# Design review: a nanobody against a Streptomyces peptidase inhibitor

The target is a peptidase inhibitor from Streptomyces abyssalis.

Target sequence: MPASAQAAPVSQSPAVKAQQAQPSADAAAKGYKRCPKGYFCLFTGKNGKGAMARFKRGAHDLGDFGMDNSATSVWNRTSKYVKVYRKTNYRGYMGYFSPGAGGTMKKADNKISSLKVAR

Starting nanobody, numbered sequentially along the chain: QVQLQESGGGSVQAGGSLKLSCAASGRDSSGLNMGWFRQAPGQDREFVATILWNGDTDYADSVKGRFTISRDNAKNTGYLQMNSLKPEDTAVYYCAAVRPSGPFLLDYIDYWGQGTQVTVSS

Modelled complex:
Amino acid sequence: MPASAQAAPVSQSPAVKAQQAQPSADAAAKGYKRCPKGYFCLFTGKNGKGAMARFKRGAHDLGDFGMDNSATSVWNRTSKYVKVYRKTNYRGYMGYFSPGAGGTMKKADNKISSLKVAR
Amino acid sequence: QVQLQESGGGSVQAGGSLKLSCAASGRDSSGLNMGWFRQAPGQDREFVATILWNGDTDYADSVKGRFTISRDNAKNTGYLQMNSLKPEDTAVYYCAAVRPSGPFLLDYIDYWGQGTQVTVSS
């Protein structure tokens, strides 16, 4: 009975206030588990790797969080739909992430510039 | 598995109207969130409109007020009414669908139709 389960990551940087990017030390953190429940998270690497930023309400300009055209994977740990946009200030609507959805992007890779968590 | 069949494309003069249909069939074809993307020659496929299984809708900025997405859940069919068409709307229109837990984004579309051509002449 092969079981190759990797232990869930246990360490996380101190919680950052809503809509602030995680410190660069998060690049060493493990995977998607760094995303706190109730947040939408963006990651600069595939599969939840790299630097992370977390959002509770949204961001009109991801450059303010060090994520300008840098997001490669996402995880929506909110109970809400999250709308994503190719340009700042909620322009260039690209689509949405349903509650619980996420993964690595290819066509949208490094294309998201603003986002809203639906109310 | 799920198959999407578009219909209703064609040619029309600017200012005209067309109505696209997308029939979903196959196992697990009910309850999908549906929508449309389009692709003009030399451009990336772009979002047009989406309708969730509960009826909620969203639109690309360029089509708001002119296009209306709707659905008939009993027929597993989505519709895109396109009014006040402009030459810039000329593209292949693709029906797209995702399961309710799936993102509605180009990278994550679970099912695609084969596309239907819409041509708007000046």

All structures here are computed, and each mutation's effect is inferred from the predicted interface rather than measured.

## CDR3 and CDR1 beside target Y96 and F97

P103F, in the binder's CDR3, leaves predicted binding essentially unchanged. The proline rests against target F97 and A101, and the phenylalanine keeps both while reaching target V74, G102 and G103. Further along the loop, however, binder L106 loses target K107, and binder D107 loses its contact with target M105 and its hydrogen bond to the backbone of target K106. The gains and losses may cancel. The starting design remains the template, the best design so far and the one on which the next variant is built.

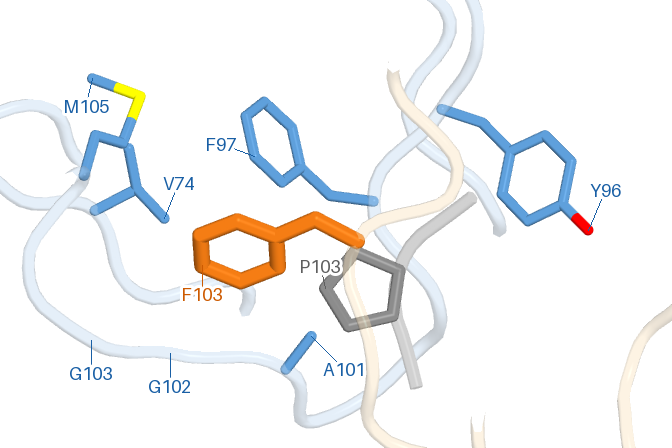
P103F near target V74, F97 and A101 to G103, with the old side chain in gray, the new one in orange and target residues in blue. Dashes in these pictures mark polar contacts in a single prediction; only those that persist from model to model count as bonds in the text.

With N33A, in CDR1, predicted binding is improved. The asparagine forms a hydrogen bond to target Y96, whereas the alanine only grazes that residue. In CDR3, a backbone hydrogen bond to target S98 passes from binder P100 to S101. The contacts do not clearly explain the gain, though a polar side chain can cost as much to strip of water as its hydrogen bond returns. N33A is carried into the template.

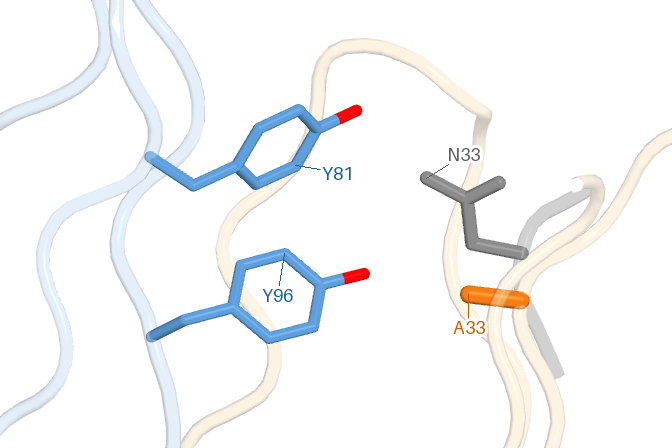
N33A with target Y81 and Y96.

Predicted binding is sharply reduced by P103L. The proline's contacts with target F97 and A101 have no counterpart to examine, because the variant cannot be placed reliably on the target. Size alone is an unlikely cause, since the larger phenylalanine is tolerated in the starting design. Leucine's branched shape may fit this spot less well than a ring does.

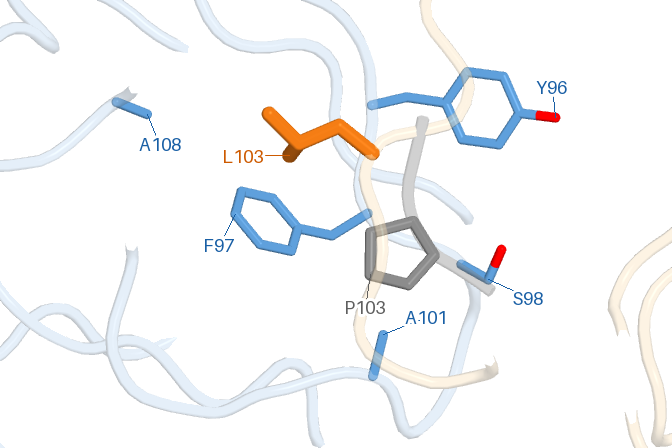
P103L among target Y96, F97, S98 and A101.

## CDR2 beside target K83 and Y93

D58Y greatly reduces predicted binding. In the template, this CDR2 aspartate lies against target K83 and Y93, forming a salt bridge with the lysine and a hydrogen bond with the tyrosine. The variant has no dependable modelled arrangement. The mutation removes the negative charge and adds a bulky ring, so the lost ion pair, crowding or both could be responsible.

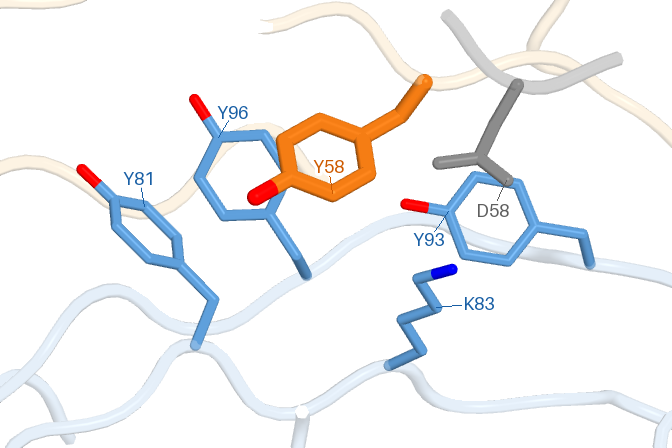
D58Y with target Y81, K83, Y93 and Y96.

## CDR3 along the target's strands and adjoining loops

Adding a hydroxyl through F104Y reduces predicted binding. Binder F104 pairs its backbone with that of target Y96 through a hydrogen bond and also presses against that residue. The tyrosine variant's placement is uncertain. One plausible reading is that the hydroxyl finds neither room nor a polar partner here.

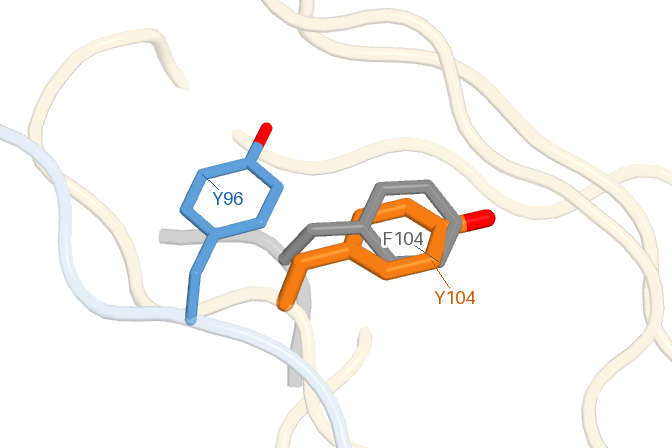
F104Y beside target Y96.

With D107Y, predicted binding is strongly reduced. The binder's aspartate nestles against target M105, K106 and K107 and hydrogen-bonds to the backbone of target K106, K107 and A108. A compact carboxylate is well suited to accepting bonds from a run of backbone amides. Tyrosine probably cannot reproduce that arrangement, although the modelled complex is too uncertain to show what it does instead.

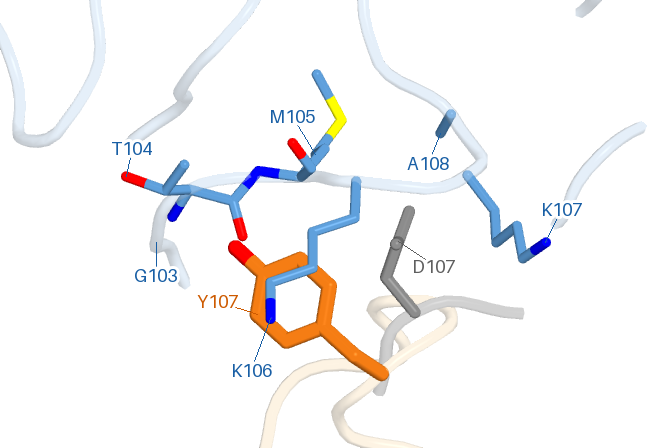
D107Y, with the variant laid onto the template's pose, beside target G103 to A108.

G102L also reduces predicted binding. The binder's backbone at this position keeps its hydrogen bond to target S98. A neighbouring bond to that serine shifts from binder S101 back to P100, and binder D58 loses its hydrogen bond to target Y93. Glycine allows backbone angles that leucine disfavors, so the mutation may reshape the loop enough to alter how the nanobody sits.

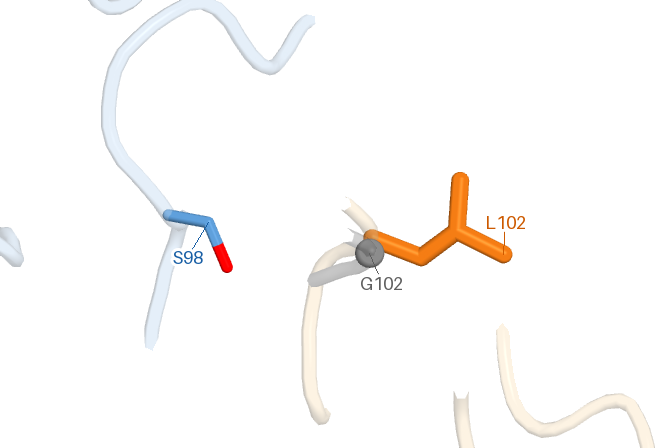
G102L next to target S98.

A large reduction in predicted binding follows L105Q. The template's leucine lies across target M94, G95 and F97, a mostly nonpolar stretch of strand. No trustworthy pose emerges for the glutamine variant. Its amide would probably have to shed water on this surface without gaining good hydrogen bonds in return.

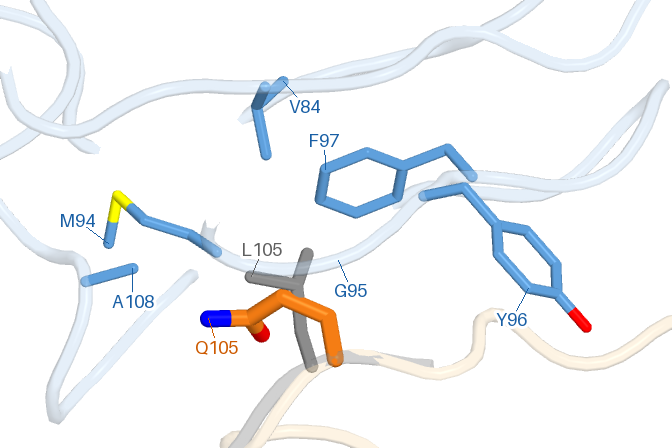
L105Q with target V84, M94 to F97 and A108.

Predicted binding is reduced with F104M. Methionine preserves both the backbone pairing and the packing with target Y96, so the contacts do not account for the difference. A flexible chain may simply cover the target's tyrosine less effectively than a flat, rigid ring.

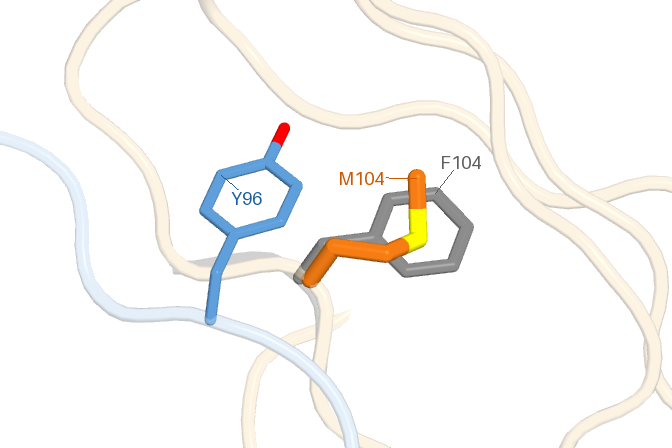
F104M beside target Y96, with the old binder laid onto the new pose.

At the same position, F104V reduces predicted binding severely. The template's contacts with target Y96 give way to a complex that cannot be modelled with confidence. Valine is short and branches next to the backbone, so it may fail to reach across the tyrosine. Taken with the tyrosine and methionine variants, this suggests a preference for an aromatic ring with no polar tip.

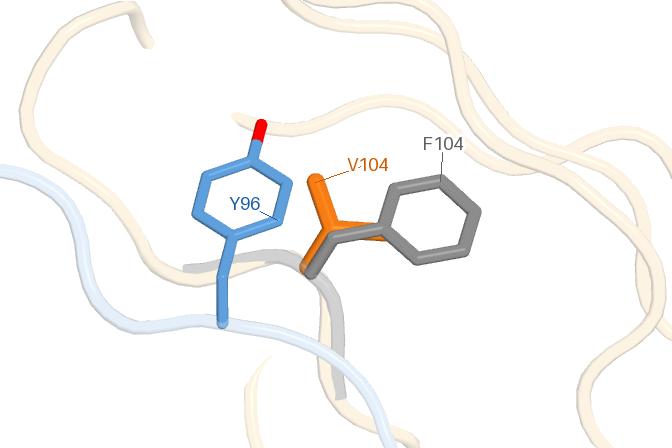
F104V beside target Y96.

For Y108D, predicted binding is much reduced. The binder's tyrosine leans on target F97 and M105 and hydrogen-bonds to the backbone of target G103 and T104. The variant yields no reliable pose. Aspartate both removes the ring and brings a charge toward nonpolar side chains, and either change could explain the loss.

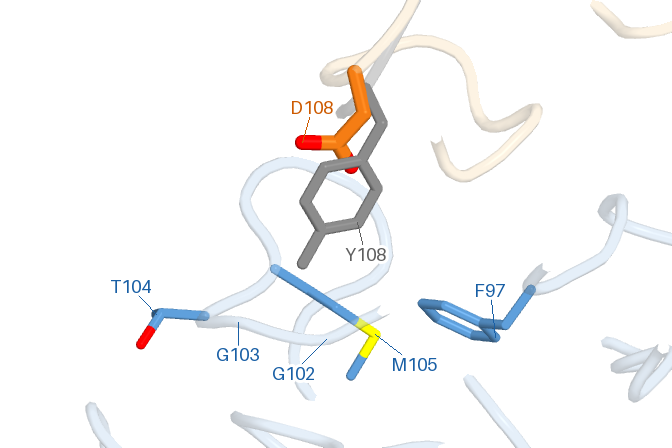
Y108D with target F97 and G102 to M105.

P100A reduces predicted binding. The proline makes only glancing contact with target Y81 and S98, and the alanine just brushes the serine. Elsewhere, binder T50 gains contact with target Y96 and binder W53 gains a hydrogen bond to target Y81, so lost contacts are a poor explanation. Proline's restricted backbone may help hold CDR3 in shape. The template still carries only N33A.

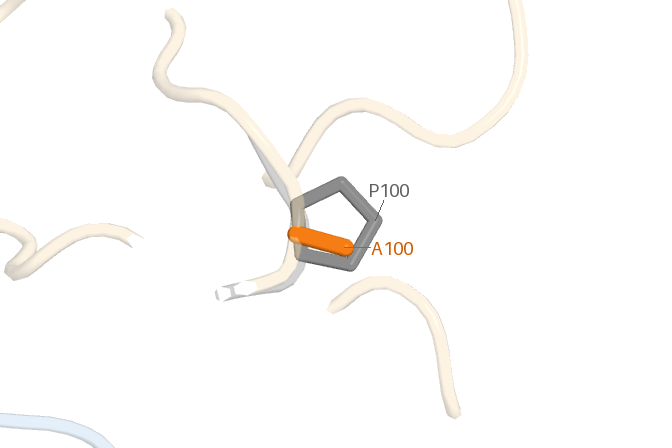
P100A, with no target residue close enough to be drawn.

P103A improves predicted binding. Alanine keeps the proline's contact with target F97 and gives up the one with target A101. Meanwhile, binder G102 gains a hydrogen bond between its own backbone and that of target S98, and binder L105 gains contact with target Y96. Removing the proline ring may let the loop settle against the target. Phenylalanine and leucine remove that ring too without a gain, so alanine's small size probably matters as well. The template becomes N33A+P103A.

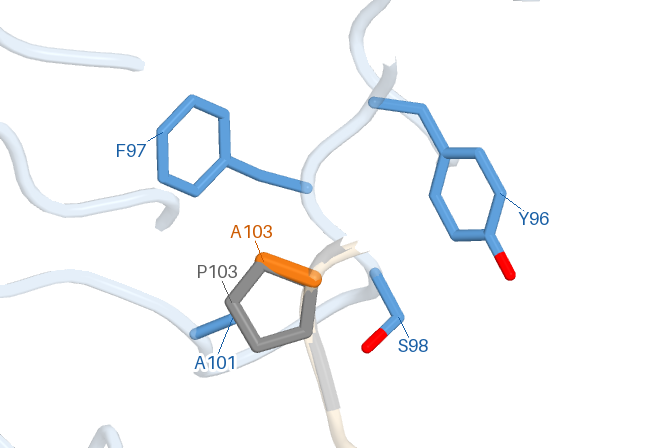
P103A among target Y96, F97, S98 and A101.

With R99T, predicted binding is reduced. Neither arginine nor threonine at this CDR3 position holds a consistent contact with the target, but the backbone of binder S101 loses its hydrogen bond to target S98. The effect appears indirect, perhaps because the arginine supports the loop's conformation.

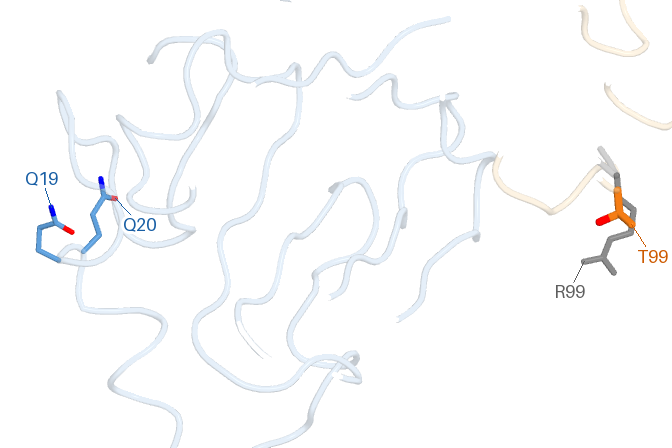
R99T with target Q19 and Q20.

Y108F gives improved predicted binding. In the current template, the tyrosine sits against target F97, G103 and M105 and hydrogen-bonds to the backbone of target G103 and T104. Phenylalanine gives up those bonds, keeps the packing and extends it to target G102 and T104. Binder L105 also trades its contacts with target V84 and Y96 for target A108. Read alongside Y108D, this suggests that the ring is the valuable part and seats better without its hydroxyl. Y108F joins the template.

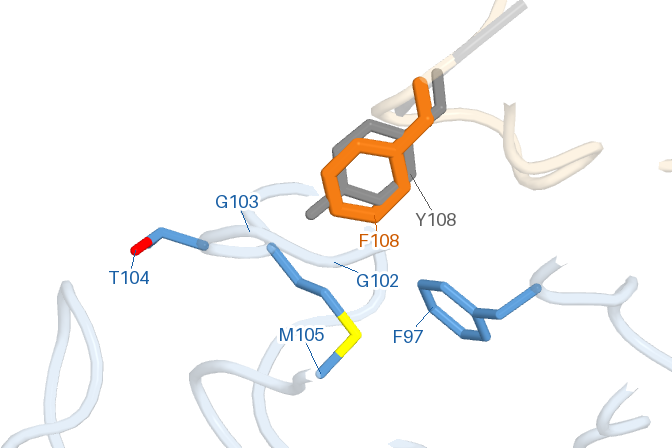
Y108F with target F97 and G102 to M105.

## The interface as a whole

The best design is N33A+P103A+Y108F. Its predicted binding is greatly improved over the starting nanobody, and its interface is modelled with confidence.

Final sequence: QVQLQESGGGSVQAGGSLKLSCAASGRDSSGLAMGWFRQAPGQDREFVATILWNGDTDYADSVKGRFTISRDNAKNTGYLQMNSLKPEDTAVYYCAAVRPSGAFLLDFIDYWGQGTQVTVSS

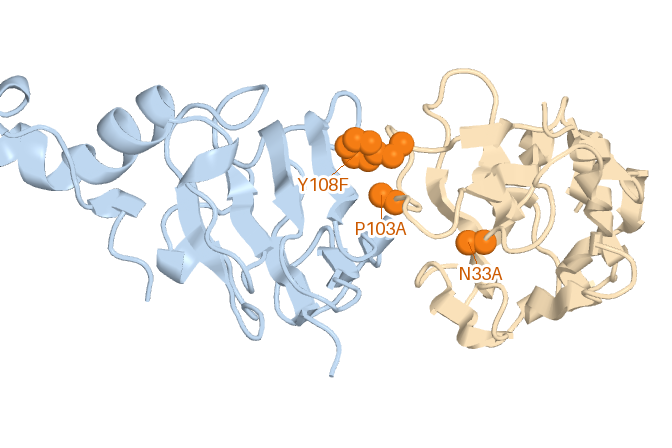
The final complex, with the target in pale blue, the binder in pale orange and the side chains of N33A+P103A+Y108F as orange spheres.

The predictions favor a binder whose CDR3 pairs backbone to backbone with the target, through binder F104 to target Y96 and binder G102 to target S98, and surrounds that pairing with nonpolar side chains. Phenylalanine is the best residue tried at binder position 104. Binder L105 covers target M94, G95, F97, M105 and A108, while binder F108 lies against target F97 and G102 to M105.

They also favor aspartates flanking this core, with binder D58 paired to target K83 and Y93 and binder D107 gripping the backbone of target K106 to A108. Further contacts in the final model are untested by mutation: binder D44 and L106 with target K107, binder F47 with target Y93, binder L52 with target Y81 and Y96, and binder D61 with the backbone of target G92.

In the binder's supporting positions, the predictions prefer alanine at 33 and 103 and the original R99, P100 and G102, even where these make little direct contact. They weigh against tyrosine in place of D58 or D107, leucine at 103, and polar or charged replacements at 104, 105 and 108. Side-chain hydrogen bonds at 33 and 108 need not be preserved, since a nonpolar residue of suitable size gives better predicted binding at both.